The target was a bacterial HicB-like antitoxin domain protein, with the sequence: MKKNKQLSYYLDLDYTMRLKKNVDGSYFVEVEELPGCFSEADSKQAALTMIEDAKKTWLEVALERKISIPEPVQDEYSGKLHLRLPKFLHRTLVYHARREGVSLNTYITSNLSRDI

The starting design was an 82-residue minibinder: SYEEFLYELYQDFKKLAKKEGVKLSEERAALAFALMYIGFQPLAESKGMSREEIAEWFAVMPEAYVKHVKRFEKARRAKKNQ

Predicted complex (target, then binder):
Amino acid sequence: MKKNKQLSYYLDLDYTMRLKKNVDGSYFVEVEELPGCFSEADSKQAALTMIEDAKKTWLEVALERKISIPEPVQDEYSGKLHLRLPKFLHRTLVYHARREGVSLNTYITSNLSRDI
Amino acid sequence: SYEEFLYELYQDFKKLAKKEGVKLSEERAALAFALMYIGFQPLAESKGMSREEIAEWFAVMPEAYVKHVKRFEKARRAKKNQ
């Protein structure tokens, strides 16, 4: 009989990690199936370490607050959805994207940092 | 409005980060919140979530982010001796 879905259950699931090298040479990493679960670091190895902590922390908070935790699925949530950012975010991020010489979408989705 | 609702959640995120001693520039805070929004909003729409449900997720994502960054900010400061 299955145990209650606790942290160990979710940690054993095959969540998809997405790693990207930013223009500034740093690395952005996220767990695709867990909204808002991301981190970054100066090297690939550090990024992989950071995302494991971010994932564990995300799951711990989610369990404590009893939200419905997404489980890995192969392709249901690829980012084809067009989103309109709230105006307060758009103003701030457009300013910085222009300073980096990239589009707003590129700035956000690749997590480009000017400086660290 | 929904944008005002999200703006309040964004301000709550910045207050949480400040309370926990996590220094975020305006740019970093906006970027982090945008990544949370972009990752979450399609799920919220597909499931027809209420504002109460959305607020629950925006309690989780910022808290998890701040705890995560705080843990590694301490280690990075020690390494850089700053």
């Amino acid at each position: 009989m299955k145990k209650n879905k606790q942290l160990s259950y979710y940690l054993d699931l095959d969540y998809t990690m997405r790693l990207k090298k930013n223009v500034d040479g740093s690395y952005f990493v996220e767990v695709e199936e867990l909204p808002g679960c991301f981190s970054e670091a100066d090297s690939k190895q550090a990024a992989l370490t950071m995302i494991e902590d971010a994932k564990k922390t995300w799951l711990e908070v989610a369990l404590e607050r009893k939200i419905s935790i997404p489980e890995p699925v192969q392709d249901e949530y690829s980012g084809k959805l067009h989103l309109r950012l709230p105006k307060f975010l758009h103003r701030t991020l457009v300013y910085h994207a222009r300073r980096e010489g990239v589009s707003l979408n590129t700035y956000i989705t690749s997590n480009l940092s000017r400086d660290i | 409005s929904y944008e005002e609702f999200l703006y309040e959640l964004y301000q709550d995120f910045k207050k949480l980060a400040k309370k926990e001693g996590v220094k975020l520039s305006e740019e970093r805070a906006a970027l982090a919140f945008a990544l949370m929004y972009i990752g979450f909003q399609p799920l919220a729409e597909s499931k027809g979530m209420s504002r109460e449900e959305i607020a629950e997720w925006f309690a989780v994502m910022p808290e998890a982010y701040v705890k995560h960054v705080k843990r590694f900010e301490k280690a990075r400061r020690a390494k850089k001796n700053q």

In the starting model, binder helix 3 lay along a target helix spanning M50 to R65. Binder helix 2 touched target F28, P35, G36, F38 and E40 and, together with helix 1, the target's C-terminal region from Y77 onward. All structures and binding outcomes described here were computed, not measured.

Step 1 made the substitution Y37H in binder helix 2, where the tyrosine had touched target L85 and P86 and hydrogen-bonded to the R84 backbone. The change was predicted to benefit binding, and this design became the incumbent, the basis for further substitutions. The histidine made no steady target contact, and binder L6 lost target F88, so the contacts did not explain the gain.

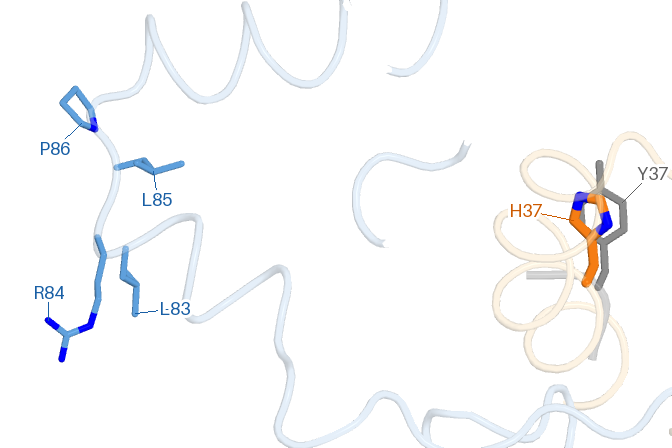
Y37H near target R84, L85 and P86, with the old side chain gray, the new one orange and target residues blue. Dashes in these pictures mark polar contacts in a single prediction; the text follows the consensus of the predictions, so the two can differ.

Step 2 tested F40I+R71H. Binder F40 had touched target P35, while binder R71 formed a salt bridge with target D53 and a hydrogen bond with T57. Predicted affinity fell, and the incumbent stayed. The isoleucine still touched P35 and the histidine hydrogen-bonded to D53, but the salt bridge and the T57 bond were gone. Losing the long, positive side chain was a plausible cause.

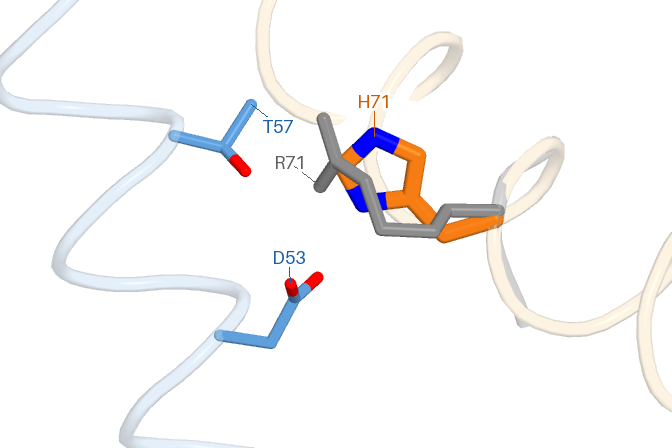
R71H beside target D53 and T57, with the old binder overlaid on the new pose.

Step 3, E63Y+R71Y, replaced that same arginine and a glutamate that had touched target V61 and paired with R65, close to the like-charged E64. The modelled complex was likely looser than the incumbent's, and the pair was dropped. Binder Y63 retained target V61, while binder Y71 only grazed target D53. Neutral tyrosines could preserve neither salt bridge, which probably contributed.

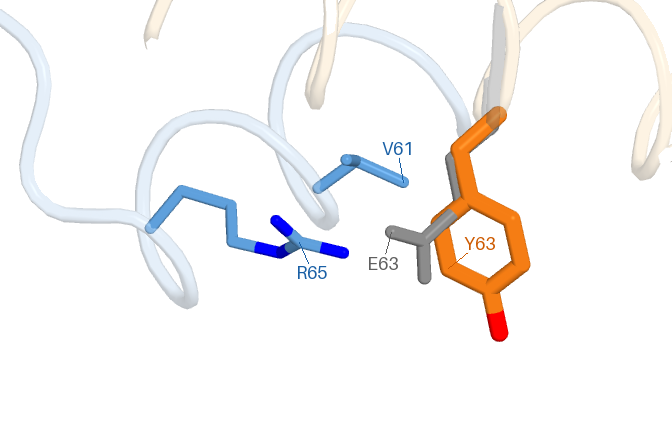
E63Y beside target V61 and R65, with the old binder overlaid on the new pose.

Step 4 introduced R28L+R76K. Binder R28 had formed a salt bridge with target E40; binder R76 had no steady partner. The pair was predicted to be strongly detrimental and was discarded. The lysine remained free, the leucine settled against target F28, F38 and E40, and the pose shifted. The new hydrophobic contact may have drawn the binder out of register.

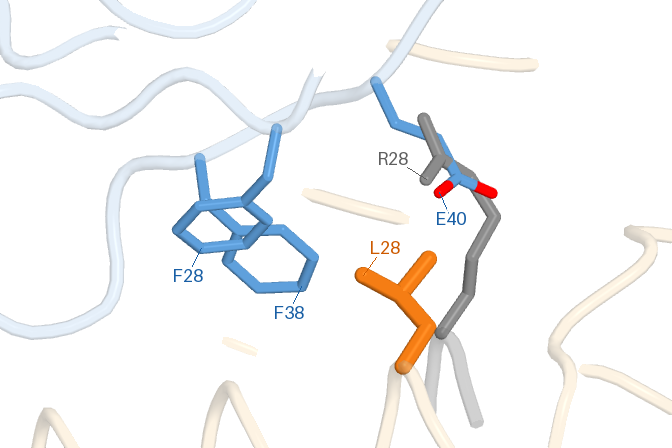
R28L beside target F28, F38 and E40, with the old binder overlaid on the new pose.

Step 5, G39S+F58Y, changed a glycine that grazed target P35 and a phenylalanine without steady target contact. Predicted affinity rose, and both substitutions entered the incumbent. The serine rested against P35 and hydrogen-bonded to the target G36 backbone, while the tyrosine found no partner. Anchoring this loop was the likelier explanation, although neither substitution was tested alone.

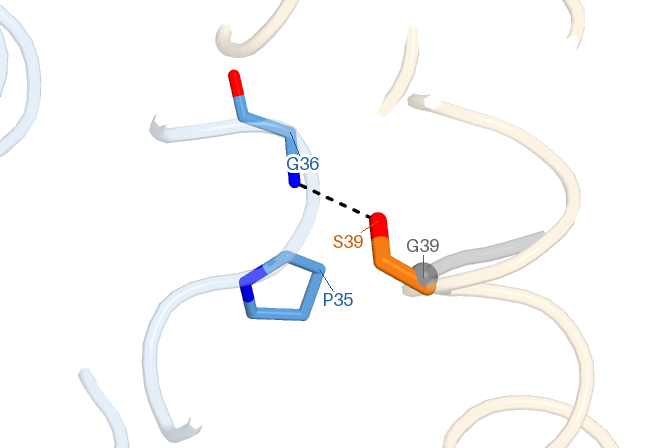
G39S beside target P35 and G36, with the old binder overlaid on the new pose.

Step 6, A30I+A59L, enlarged two alanines, the first touching target T92 and L93, the second target R65. The computed complex was about as tight as the incumbent's, so neither was kept. The isoleucine added target F88 and L89, and the leucine stayed on R65. The extra hydrophobic contact apparently offered little.

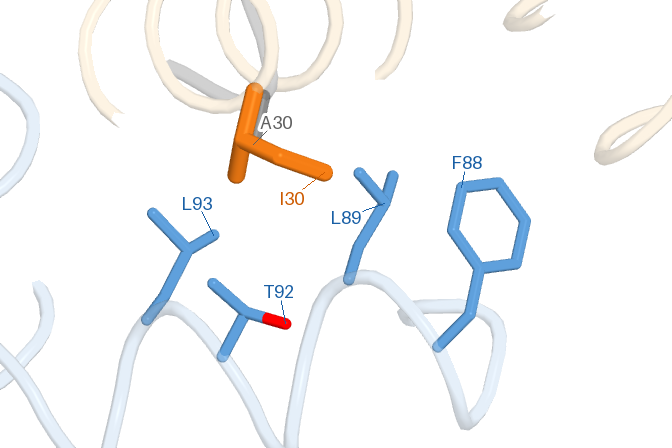
A30I among target F88, L89, T92 and L93.

Step 7 made W57N in binder helix 3, whose tryptophan had nestled among target P35, W58, I67 and P70. It was predicted to harm binding severely and was rejected. The asparagine merely brushed I67, and was probably too small and polar for this hydrophobic pocket.

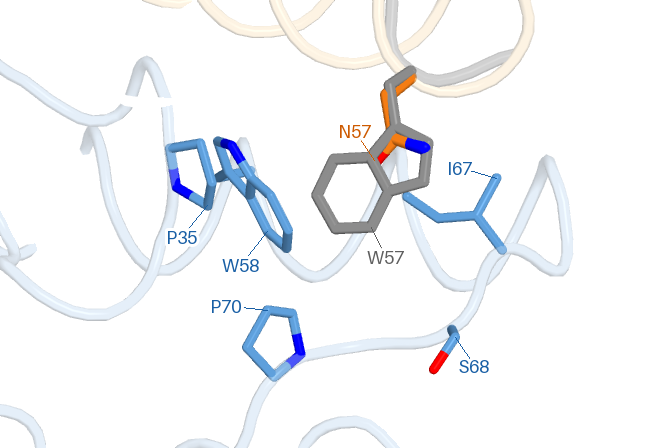
W57N among target P35, W58, I67 and P70.

Step 8 combined E56N+Y65R. The glutamate had grazed target I67, and the tyrosine had rested on target F38. Predicted affinity fell sharply, leaving the incumbent in place. The asparagine still grazed I67; the arginine touched F38 and hydrogen-bonded to its backbone, while binder L35 lost target F28. A charge may have suited this aromatic patch poorly, though its effect was not isolated.

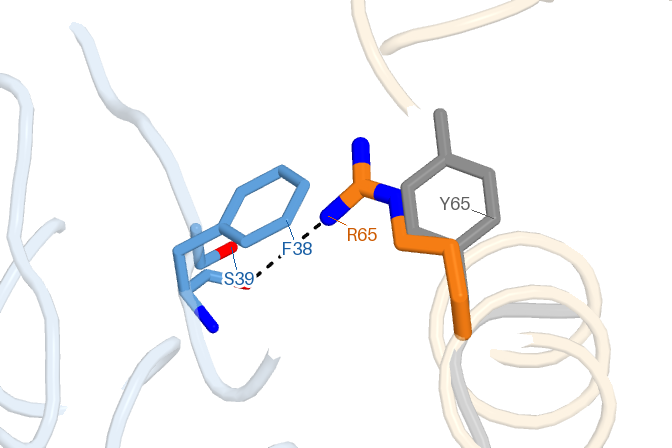
Y65R beside target F38 and S39.

Step 9, L43E, replaced a leucine in marginal contact with target P35 and P70. The modelled complex was likely much looser, and the incumbent stood. The glutamate only brushed P35. So small a contact change explained little; placing a carboxylate beside the hydrophobic pocket may have been costly.

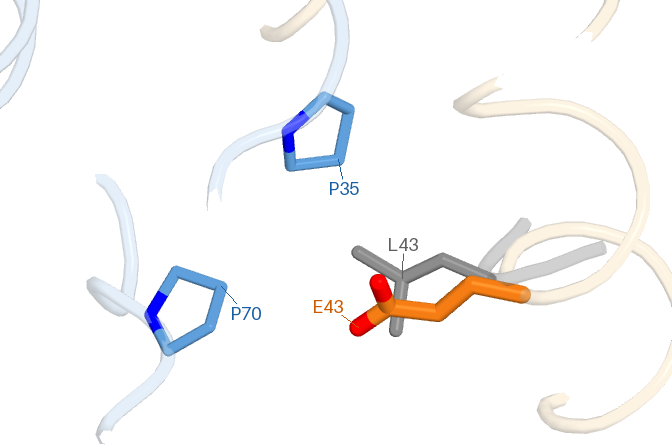
L43E near target P35 and P70.

Step 10 tested R28E+L31I. The arginine had paired with target E40, and the leucine had touched target I108 and N111. The combination was predicted to be neutral and was not adopted. The glutamate had no steady partner, and the isoleucine met target Y107. The E40 salt bridge therefore seemed dispensable, and its loss an unlikely explanation for step 4.

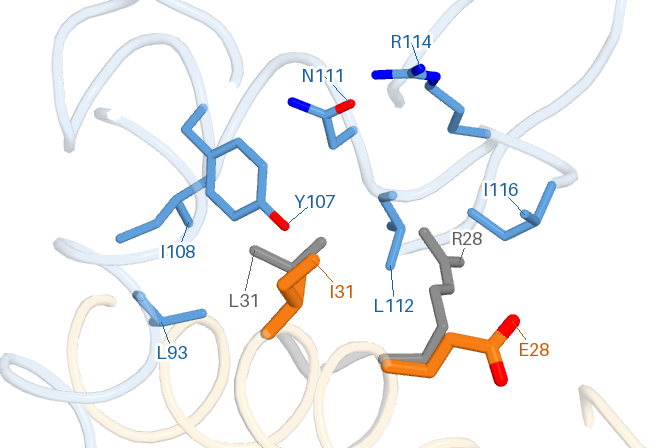
R28E+L31I, with target residues including Y107, I108 and N111.

Step 11, E27K+R71K, changed a glutamate touching target H96 and I116 and the arginine that engaged target D53 and T57. Predicted affinity held steady, and the incumbent remained. Binder K27 touched target H96 and Y107 and formed a salt bridge with E100. Binder K71 preserved the arginine's salt bridge and hydrogen bond, suggesting that either long, positive side chain could serve.

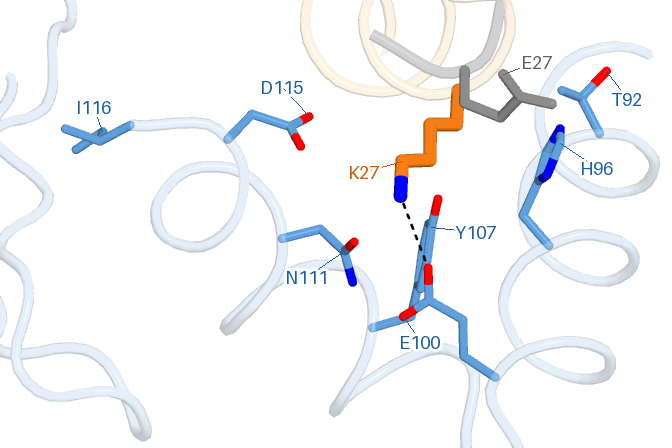
E27K near target H96, E100 and Y107.

Step 12 introduced F33I+L35K. The phenylalanine had touched target L89, and the leucine target F28 and F38. The computed complex was likely far looser than the incumbent's, and the pair was dropped. The isoleucine kept L89, but the lysine turned to target L112 and a salt bridge with E30, while binder S39 lost its hold on the target loop. The new charge pair probably could not repay abandoning the aromatic patch.

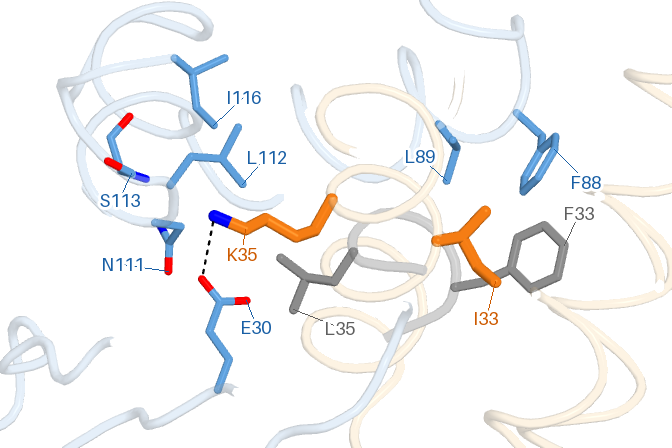
F33I+L35K, with target residues including E30, L89 and L112.

Step 13 made S50N at a binder loop position without steady target contact. It was predicted to be neutral for binding and was not retained. The asparagine also found no partner, consistent with a position outside the interface.

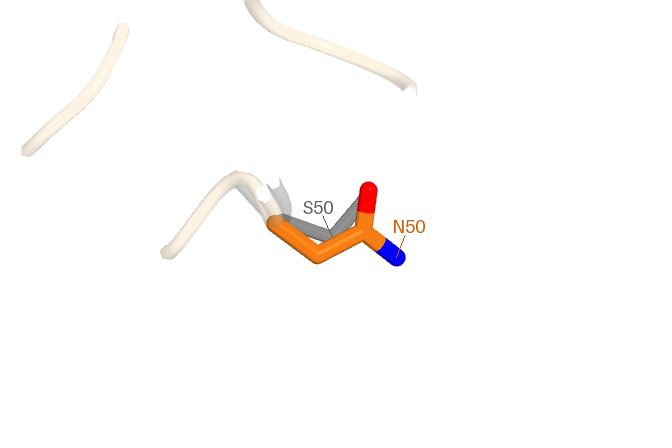
S50N, with no target residue close enough to be drawn.

Step 14 combined I38E+E56Q. The isoleucine had touched target L83, L85 and I108, and the glutamate had grazed target I67. Predicted affinity rose, and both were carried forward. Binder E38 made no steady contact, and the glutamine still grazed I67, leaving the gain unexplained. As in step 1, contact with the target's C-terminal region appeared expendable.

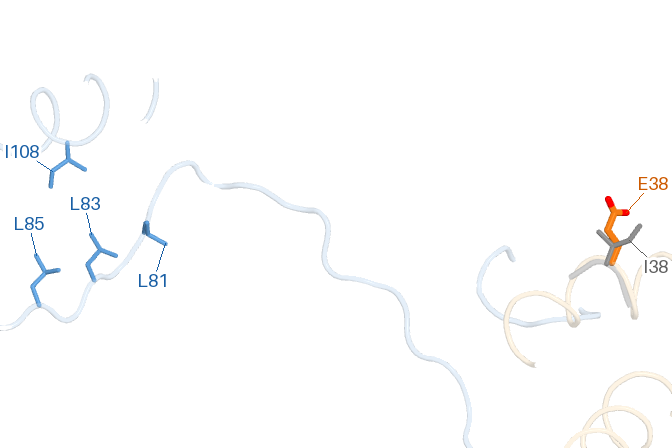
I38E near target L81, L83, L85 and I108.

Step 15, W57R+E63D, replaced the pocket-filling tryptophan and the glutamate that touched target V61 and paired with R65. The modelled complex was likely much looser, so the incumbent stayed. The arginine only brushed target I67 and S68, the shorter aspartate lost steady contact, and the pose shifted. Given step 7, vacating the pocket was probably a major cause.

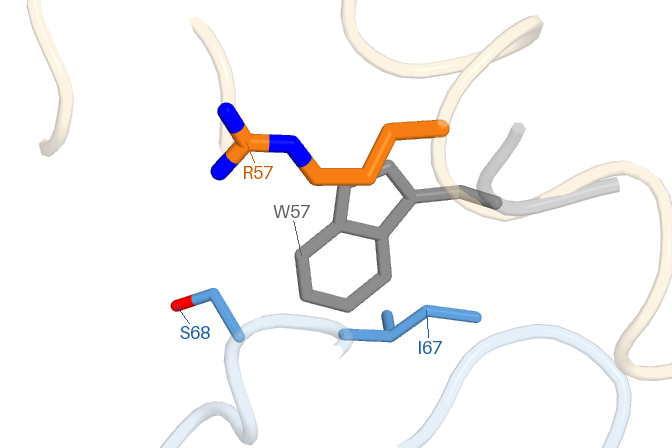
W57R near target I67 and S68, with the old binder overlaid on the new pose.

Step 16 tested A32W+S39V. The alanine had grazed target F38, and the serine had engaged target P35 and G36. Predicted affinity fell steeply, and the pair was rejected. The tryptophan lay against G36 and F38, the valine kept P35 without the backbone hydrogen bond, and the binder moved. Added bulk, the missing hydroxyl or both could have been responsible.

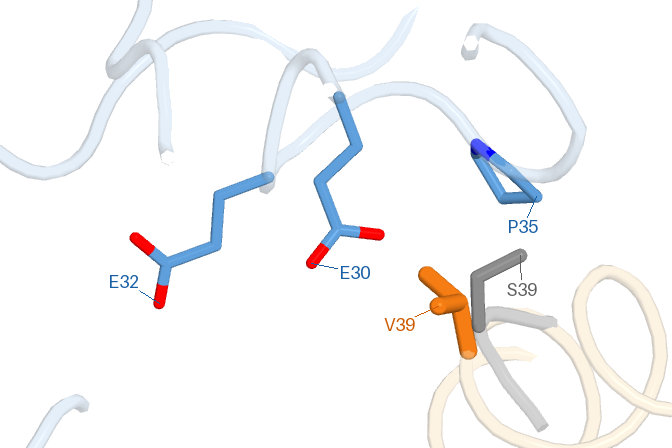
S39V near target E30, E32 and P35, with the old binder overlaid on the new pose.

The best design overall carried Y37H+I38E+G39S+E56Q+F58Y and was predicted to bind far better than the start, through a confidently modelled interface. Its sequence was: SYEEFLYELYQDFKKLAKKEGVKLSEERAALAFALMHESFQPLAESKGMSREEIAQWYAVMPEAYVKHVKRFEKARRAKKNQ

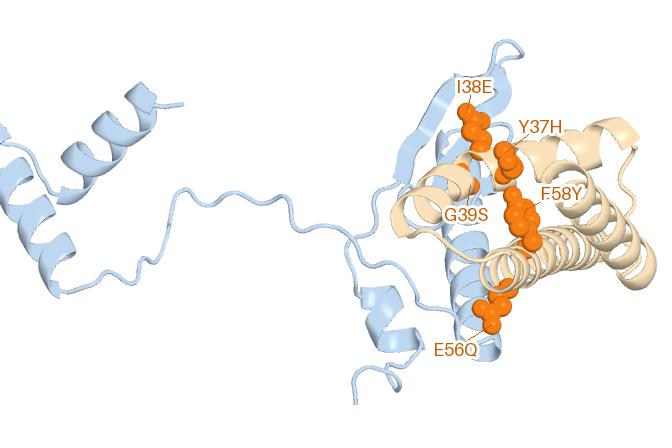
The final complex, with the target pale blue, the binder pale orange and side chains that differ from the start as orange spheres.

The predictions favored a binder centered on the target's P35–G36 loop, the adjoining aromatic patch and the M50–R65 helix, with little reward for contacts in its C-terminal region. The clearest preference was for a large aromatic residue, binder W57, in the pocket of target P35, W58, I67 and P70. Paired substitutions suggested further preferences in the binder: hydrophobic L35 and aromatic Y65 over target F38, a small hydrogen-bonding residue at 39 for the target G36 backbone, glutamate at 63 opposite target R65, and arginine or lysine at 71 opposite target D53. Binder V60, M61, A64, H68 and F72 also lined the interface but were never varied. The predictions disfavored a small polar or charged replacement for binder W57 and a negative charge at 43 and, less certainly, positive charges at 35 or 65, leucine at 28 and bulk at 32.